Client: The target is a MafI family immunity protein.

Its sequence is: MERYVYLRSLITALLEDSPLTREEVIEDVRHLMSVGEEELAFYTMCSWLYEDALSITSSYYKRLVFAADELGTPESIRKLDELIEG

The starting antibody Fv is: VH: QVQLQQSGPRLVRPSQTLSLTCAISGDSITTDVVDWSWIRQSPSRGLEWLGRTLVNSRWRNDYAVSVKSRITVNPDTSRNQFTLQLNSVTPEDTALYYCARAKKPPRRYSQPGDYWGQGTLVTVSS VL: QSALTQPASVSGSPGQSITISCTGTSSDVGRYYPVSWYQQHPDKAPKVLLYEVSKRASGVSSRFSGSKSGNTASLTISGLQAEDQADYHCSSYLFFGSFVFGGGTKLTVL

Folding the sequences together gives this model.
Amino acid sequence: MERYVYLRSLITALLEDSPLTREEVIEDVRHLMSVGEEELAFYTMCSWLYEDALSITSSYYKRLVFAADELGTPESIRKLDELIEG
Amino acid sequence: QVQLQQSGPRLVRPSQTLSLTCAISGDSITTDVVDWSWIRQSPSRGLEWLGRTLVNSRWRNDYAVSVKSRITVNPDTSRNQFTLQLNSVTPEDTALYYCARAKKPPRRYSQPGDYWGQGTLVTVSS
Amino acid sequence: QSALTQPASVSGSPGQSITISCTGTSSDVGRYYPVSWYQQHPDKAPKVLLYEVSKRASGVSSRFSGSKSGNTASLTISGLQAEDQADYHCSSYLFFGSFVFGGGTKLTVL
């Protein structure tokens, strides 16, 4: 499996399980992946989790951390631990 | 139309707290798609974003790393205003301070700083 | 996070075109985040000219245009006029609601 296919599948699973509610954001993330912008797709998803203050589980947060490490983009999740609901 | 009116003292002594107020008319501080920011400008540093306050389900603040240990931005919904508090000031904090409204980025293409206050020159000296 | 680099000054004659650059130095600024441009006349607050790289704010002349290539955004002013003499700032949105500004460019109209 090529690396970009792996990364796209990882981000797709995160998107499908995400609490994102804005359809235009979801479509932007999908579009960015379709054009080979996996890092920007992940940045976009994470930014919107934060901007809308969407609650996430501890296990979902750990999946975000894993994806950030695989992408080499730790800044994408820097404040997302603030979204973890008890 | 949206207007941001600033007030506060223009002279502050070193080690004291700088406090400024930004009163909002023509909009609500709780408007869903915006945040409320403080930005300063000096000849040596140019424009510097300092921090913001915003609300969705709860009030949140974000601060620039350079001032994070000293800054507080407080909303006041009953007065439709927000304040800047910067503790332990030094002459390096002498600047022209602006409040501003910025559209919250529903996408990565937001428009920062679409309305600005008139500016308040704050001098920090003994 | 990244710094944005602008030339300290540029100059041009009335009727000419000039371009001011804004370059991210060590980050994805300009790749991931849109760049905005502000005009600031002496003793006035900055006024947004362009946002999202190339979109003009309401009331801004079509003489102002923007573009981006790689990590560099550009503001172009065509048909240069005396009133264009001002400071010009670029900015980029960063994660978590913050903005970074370039050092500013003084435009002189000769």

Consultant: All structures and binding effects here are inferred by computation, not measured.

Client: The first mutant has R to D at position H:52 and R to Y at position H:107, numbering sequentially along the heavy (H:) and light (L:) chains and leaving target residues unprefixed. The arginines form salt bridges with E51 and E24, respectively. What happens?

Consultant: It greatly underperforms the starting design in silico, so that design remains the incumbent. No reliable pose emerges. Removing two positive charges that face acids, and placing an acid near E51, probably spoils the charge match.

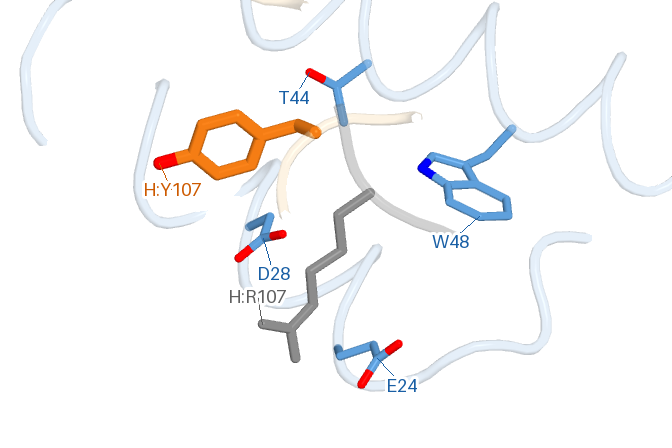
R to Y at position H:107, overlaid on the earlier pose, with the old side chain gray, the new orange, and target E24, D28, T44 and W48 blue. In every panel, a dashed line is a polar contact in that particular model; the discussion ignores those that don't recur across predictions.

Client: What about N to E at position H:61 with G to R at position L:97? H:N61 grazes Y50 and K79, and L:G97 grazes E51.

Consultant: The pair underperforms in silico. H:E61 makes a backbone hydrogen bond with K79, but L:R97 only brushes Y43, E75, S76 and R78. Packing on D52, Y50 and E75 is lost elsewhere, perhaps because the bulky arginine displaces its neighbours.

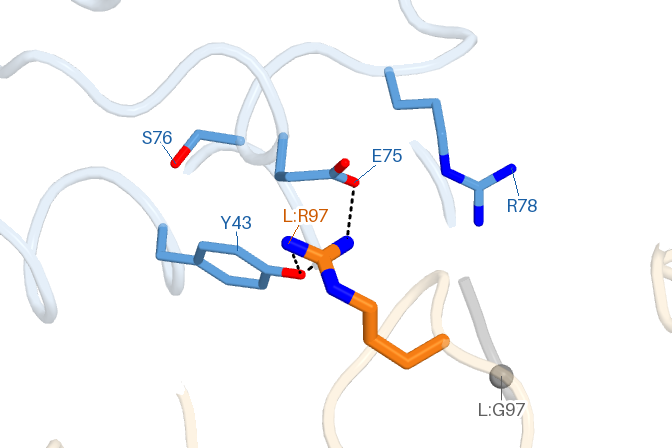
G to R at position L:97 near Y43, E75, S76 and R78, with the old binder overlaid on the new pose.

Client: Take R to P at position H:60, N to Q at H:61, P to Q at H:106 and Y to F at L:33. H:R60 rests against A53; the others skim Y50/K79, E24/V25/W48 and Y43, respectively.

Consultant: In silico, this underperforms by a wide margin. H:P60 and H:Q61 lose contact, while the other two keep their light touches. H:W59 gains packing, but H:N56 lets go of E51 and D52, suggesting that proline distorts CDR-H2.

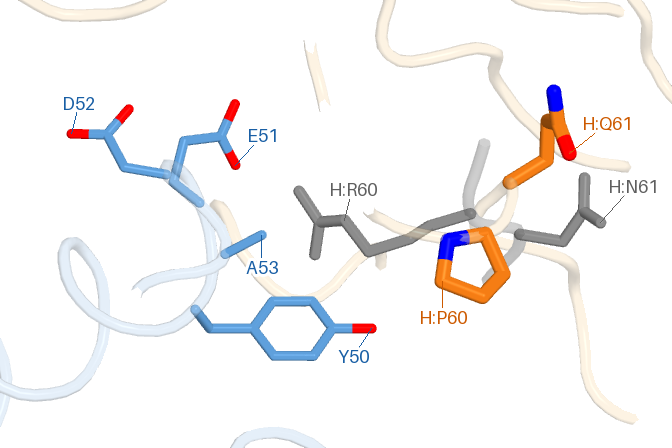
R to P at position H:60 and N to Q at H:61, beside Y50, E51, D52 and A53.

Client: And Q to R at position H:111, P to Y at H:112, Y to F at L:93 and L to D at L:94? Only L:Y93 has a stable contact, a hydrogen bond to E51.

Consultant: This mutant outperforms in silico and becomes the incumbent. That bond disappears, L:D94 grazes R78, and H:R58 and H:Y109 settle against A53 and S47, respectively. Better charge matching may help, but no single mutation can take the credit.

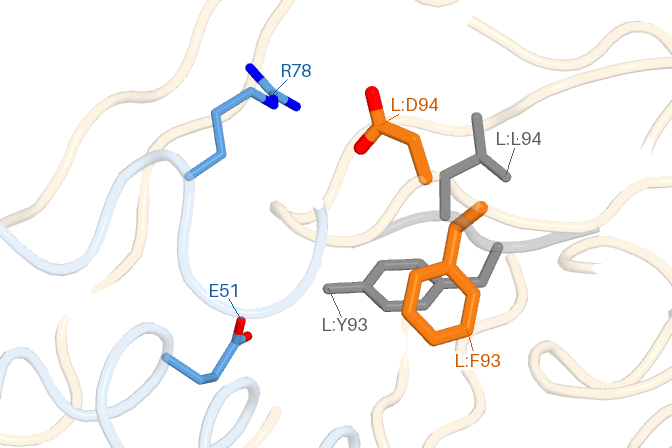
Y to F at position L:93 and L to D at L:94, with E51 and R78.

Client: How about V to E at position H:33 and R to Y at position L:31? H:V33 brushes R22 and W48, while L:R31 forms a salt bridge with E39.

Consultant: It underperforms the incumbent in silico. The pose moves and the E39 bridge goes. H:E33 pairs with R22 in place of H:D32 but sits near D52, so it probably adds repulsion for little gain.

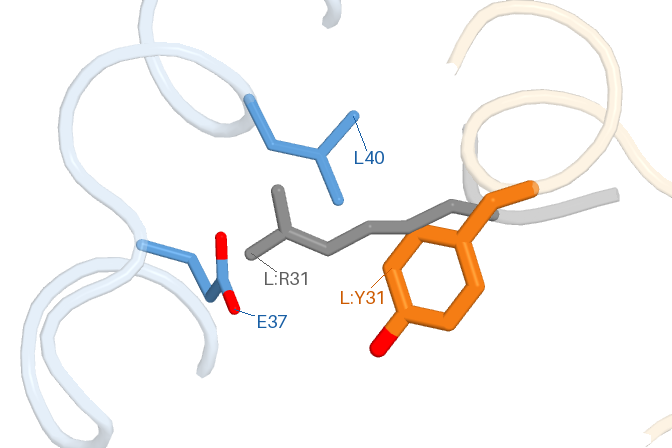
R to Y at position L:31 near E37 and L40, with the old binder overlaid on the new pose.

Client: Consider R to P at position H:108 and Y to D at position H:109. The arginine skims D28 and W48; the tyrosine lies against S47.

Consultant: Together they underperform in silico. H:P108 packs against S47, W48 and E51, but H:D109 merely grazes Y43. An acid may be a poor substitute for a ring on this partly hydrophobic surface.

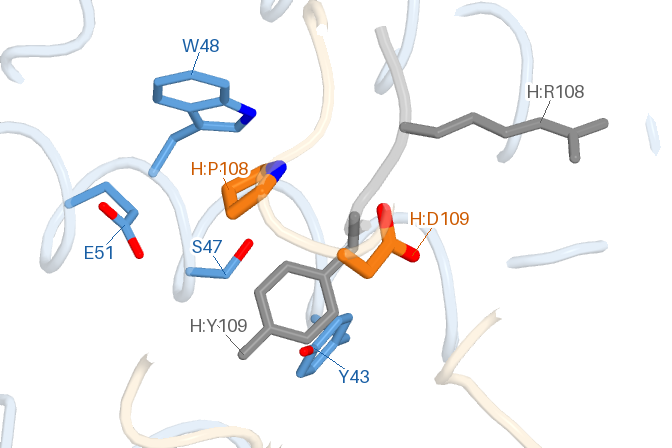
R to P at position H:108 and Y to D at H:109 near Y43, S47, W48 and E51, with the old binder overlaid on the new pose.

Client: What of D to Y at position H:35, K to F at H:104, P to R at H:105 and P to F at H:106? H:D35 sits near the like-charged E51, H:K104 contacts W48 and E51, H:P105 brushes W48, and H:P106 meets E24.

Consultant: That set underperforms severely in silico. With no dependable pose, contacts cannot explain why.

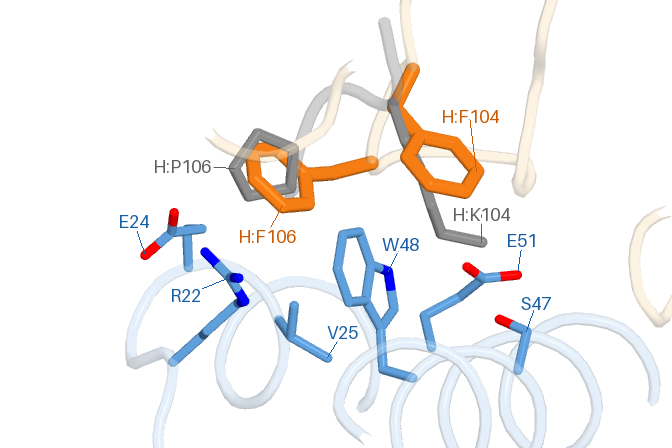
K to F at position H:104 and P to F at H:106, with R22, E24, W48 and E51.

Client: And L to K at position H:54 alone? The leucine rests against E51.

Consultant: In silico, it underperforms. Lysine keeps that packing and H:R111 gains a bridge to E51, but H:S57 loses its bond to the D52 backbone and H:R58 leaves A53. Disturbing CDR-H2 seems to outweigh the added charge.

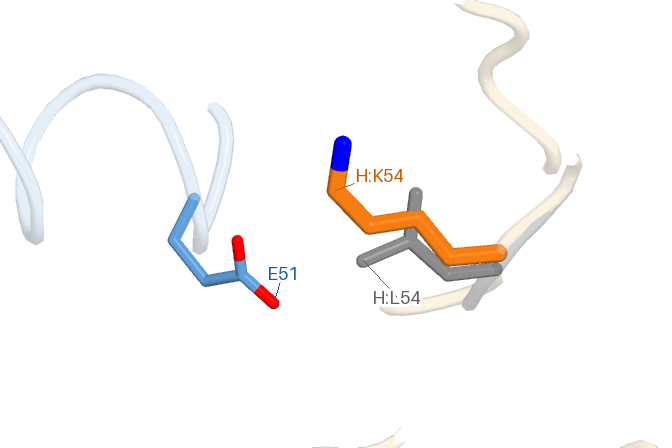
L to K at position H:54, beside E51.

Client: Suppose L to K at position H:54 comes with R to S at position H:52. Both old residues meet E51, the arginine through a salt bridge.

Consultant: The mutant greatly underperforms in silico. H:S52 makes no lasting contact, although H:K54 and H:R111 both bridge to E51. Since the lysine alone costs less, nearby positive charges apparently cannot replace H:R52.

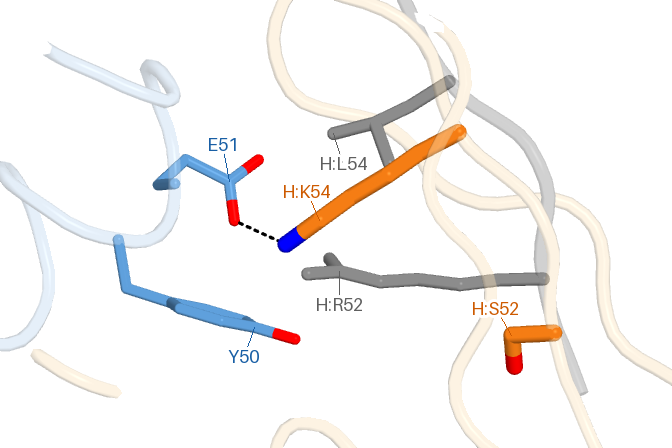
L to K at position H:54 and R to S at H:52, with Y50 and E51.

Client: What about Y to F at position H:109 and F to G at position L:95? H:Y109 touches S47, and L:F95 lies against Y43, C46, S47 and S76.

Consultant: This outperforms the incumbent in silico, and both mutations carry forward. H:F109 covers L40, Y43 and S47, while L:G95 makes a backbone hydrogen bond with S47. Removing one ring may let the other settle onto the hydrophobic patch.

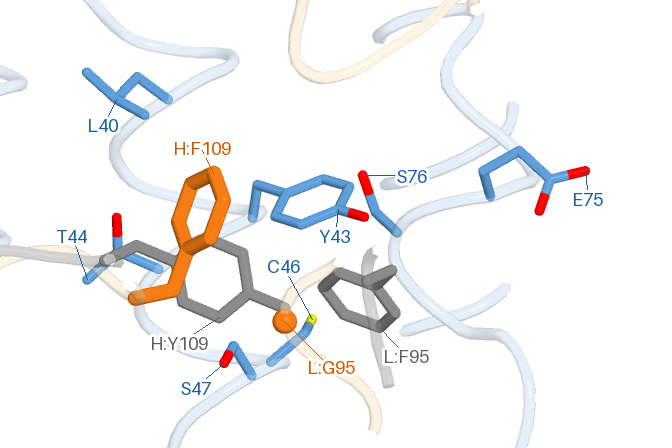
F to G at position L:95 and Y to F at H:109, with L40, Y43, C46, S47 and S76.

Client: And D to A at position H:35? The aspartate has no persistent target contact in the incumbent.

Consultant: Alanine outperforms in silico and is kept. It makes no stable contact either, so direct contacts offer no explanation. H:D35 lies near E51 in the preceding incumbent, so removing its charge may ease repulsion.

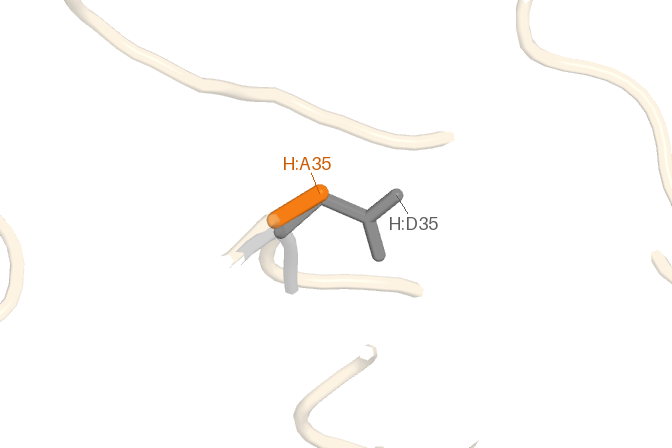
D to A at position H:35, with no target residue close enough to draw.

Client: How does R to V at position H:108 fare? The arginine now has a salt bridge with D28, backbone hydrogen bonds with D28 and W48, and packing against L32.

Consultant: It underperforms in silico. Valine only brushes W48 and is probably too short to reach D28 and L32.

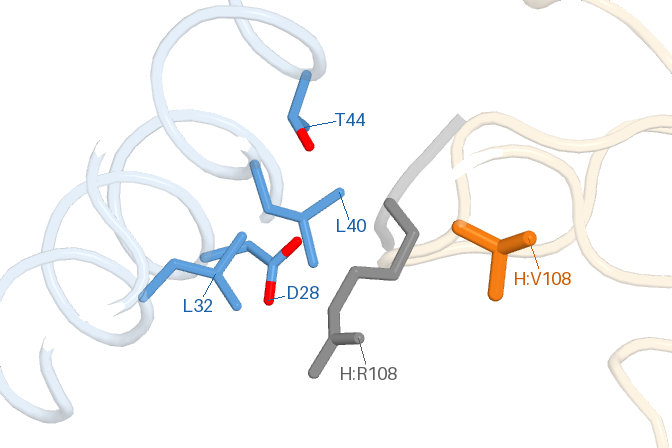
R to V at position H:108, with D28, L32, L40 and T44.

Client: Take R to Q at position H:111 and Y to G at position L:32. H:R111 bridges to E51; L:Y32 hydrogen-bonds to E39 and leans on E39 and L40.

Consultant: The combination underperforms in silico. H:Q111 holds E51 by a hydrogen bond instead, and L:G32 loses contact. The missing charge, the missing ring or both could be responsible.

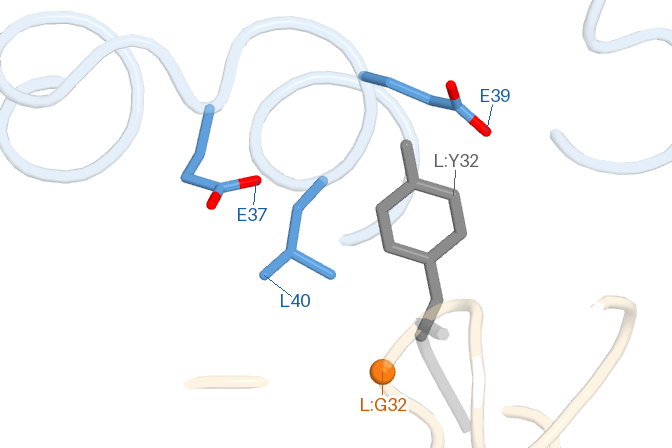
Y to G at position L:32, with E37, E39 and L40.

Client: What about N to K at position H:56, R to D at H:107, D to N at L:28 and G to H at L:95? H:N56 hydrogen-bonds to E51 and D52, H:R107 rests on target D28, L:D28 has no stable contact, and L:G95 bonds with S47.

Consultant: In silico, it underperforms heavily, and no trustworthy pose results. Lost hydrogen bonds or an acid facing target D28 are plausible causes, but neither is isolated.

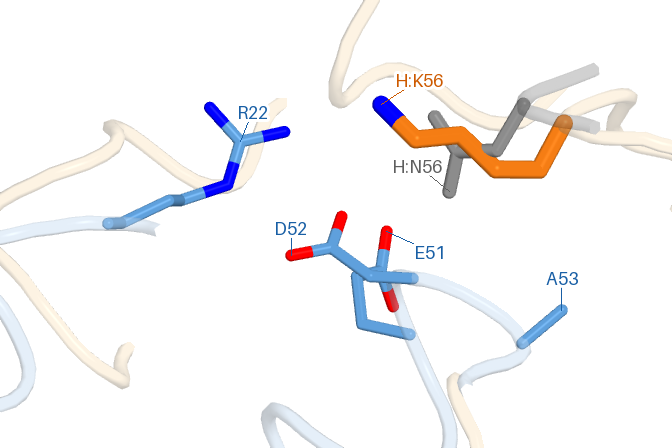
N to K at position H:56, with R22, E51, D52 and A53.

Client: Consider R to Y at position H:108, F to P at H:109, Y to G at L:32 and Y to N at L:33. The first three engage D28/L32/W48, L40/Y43/S47 and E39/L40, respectively; L:Y33 skims Y43 and R78.

Consultant: This underperforms by a long way in silico. H:Y108 contacts target L32 and L40, H:P109 meets Y43 and T44, and L:N33 hydrogen-bonds to Y43, but L:G32 only grazes L40. These contacts seemingly cannot replace the original rings around L40.

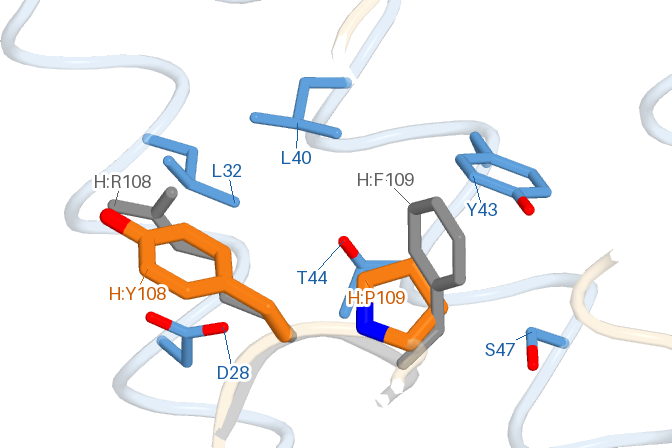
R to Y at position H:108 and F to P at H:109, with D28, L32, L40 and Y43.

Client: What if R to Y at position H:108 is paired with P to F at position H:106? The arginine holds D28, L32 and W48, and the proline touches E24.

Consultant: It roughly matches the incumbent in silico and is not adopted. H:Y108 loses the salt bridge but keeps the backbone bonds and lies against L32 and L40, while H:F106 contacts R22, E24 and W48. Extra packing may offset the lost charge.

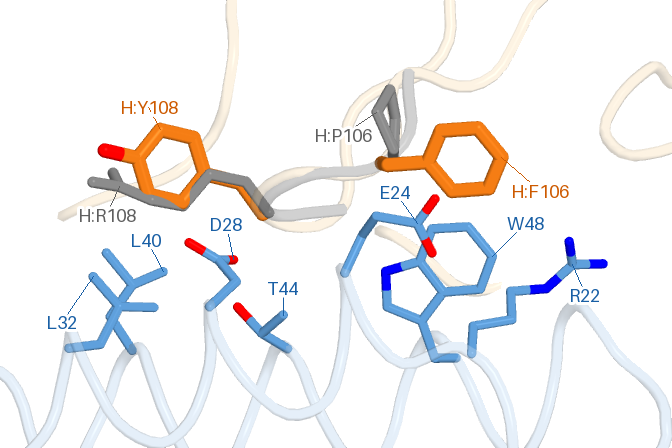
R to Y at position H:108 and P to F at H:106, with R22, E24, D28, L32, L40 and W48.

Client: And R to K at position H:107 with D to L at position L:94? H:R107 leans on D28, while L:D94 has a salt bridge with R78 and a backbone bond with Y43.

Consultant: The pair underperforms sharply in silico. The pose changes, H:K107 just reaches E24, and L:L94 keeps only the backbone bond. H:D32 also loses R22, so the original pair may help orient the antibody.

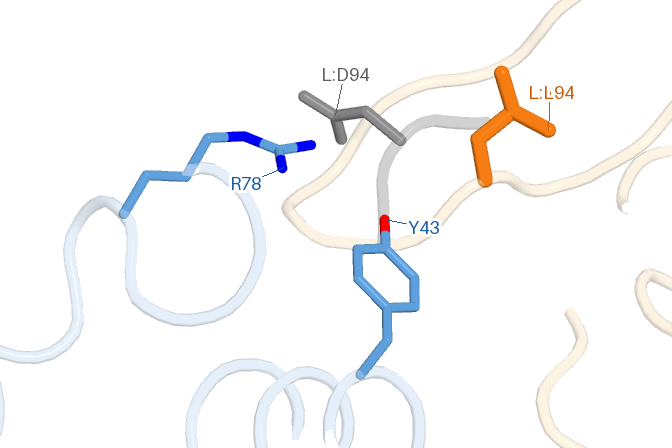
D to L at position L:94, with Y43 and R78.

Client: How about K to F at position H:104, F to R at H:109, R to G at L:31 and D to L at L:94? The heavy residues pack against W48/E51 and L40/Y43/S47; the light ones bridge to E39 and R78.

Consultant: It underperforms in silico. H:F104 preserves its packing, but H:R109 only brushes L40, L:G31 loses contact, and L:L94 holds R78 by a backbone bond alone. Losing two bridges and the H:109 ring probably accounts for it.

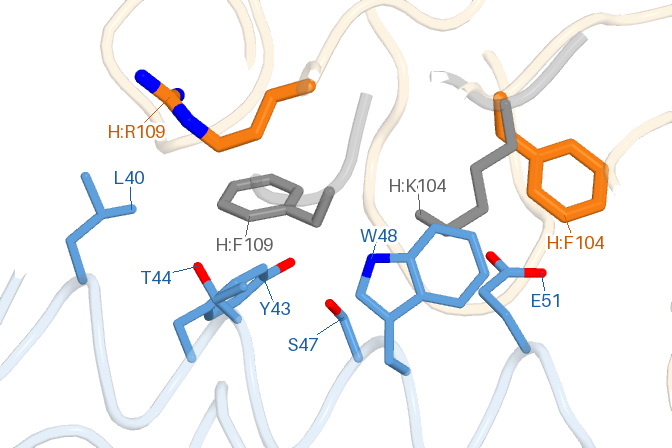
K to F at position H:104 and F to R at H:109, with L40, Y43, S47, W48 and E51.

Client: Which design is best overall?

Consultant: The incumbent carrying H:A35, H:F109, H:R111, H:Y112, L:F93, L:D94 and L:G95. It far outperforms the start in silico, and its interface is confidently predicted.

Its sequence is: VH: QVQLQQSGPRLVRPSQTLSLTCAISGDSITTDVVAWSWIRQSPSRGLEWLGRTLVNSRWRNDYAVSVKSRITVNPDTSRNQFTLQLNSVTPEDTALYYCARAKKPPRRFSRYGDYWGQGTLVTVSS VL: QSALTQPASVSGSPGQSITISCTGTSSDVGRYYPVSWYQQHPDKAPKVLLYEVSKRASGVSSRFSGSKSGNTASLTISGLQAEDQADYHCSSFDGFGSFVFGGGTKLTVL

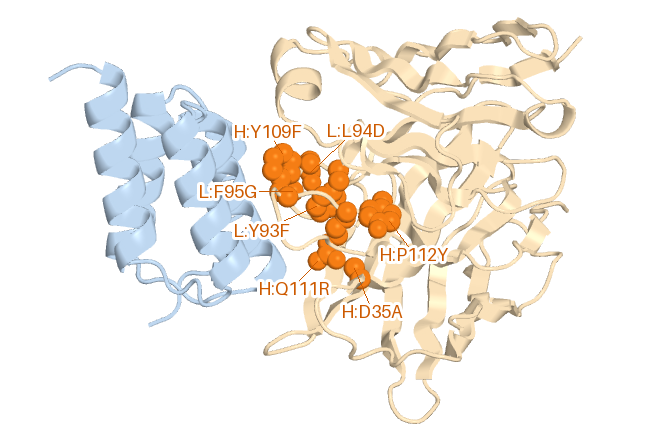
The whole final complex, with the target pale blue, the binder pale orange and side chains that differ from the start as orange spheres.

Client: What does this target want from a binder?

Consultant: The predictions favor positive charges placed precisely against its acids: H:R52, the best-supported case, and H:R111 at E51, H:R108 at D28, and L:R31 at E39. Binder acids suit its basic loop residues, with H:D32 at R22, L:D94 at R78 and H:D62 at K79. H:N56 and H:R60 hydrogen-bond to the backbone from Y50 to D52.

They also favor rings at H:109 and L:32 around L40, and L:F96 spread across Y43, Y50 and L80, although that residue is never varied. Small side chains suit H:35 and apparently L:95 and L:97. H:108 seems to need reach, with tyrosine tolerated alongside H:F106.

The predictions argue against replacing H:R52, shortening H:108 to valine or putting lysine at H:54. Less certainly, because the mutations come in groups, they disfavor proline at H:60, replacing H:R107 or L:D94, and stripping the rings around L40.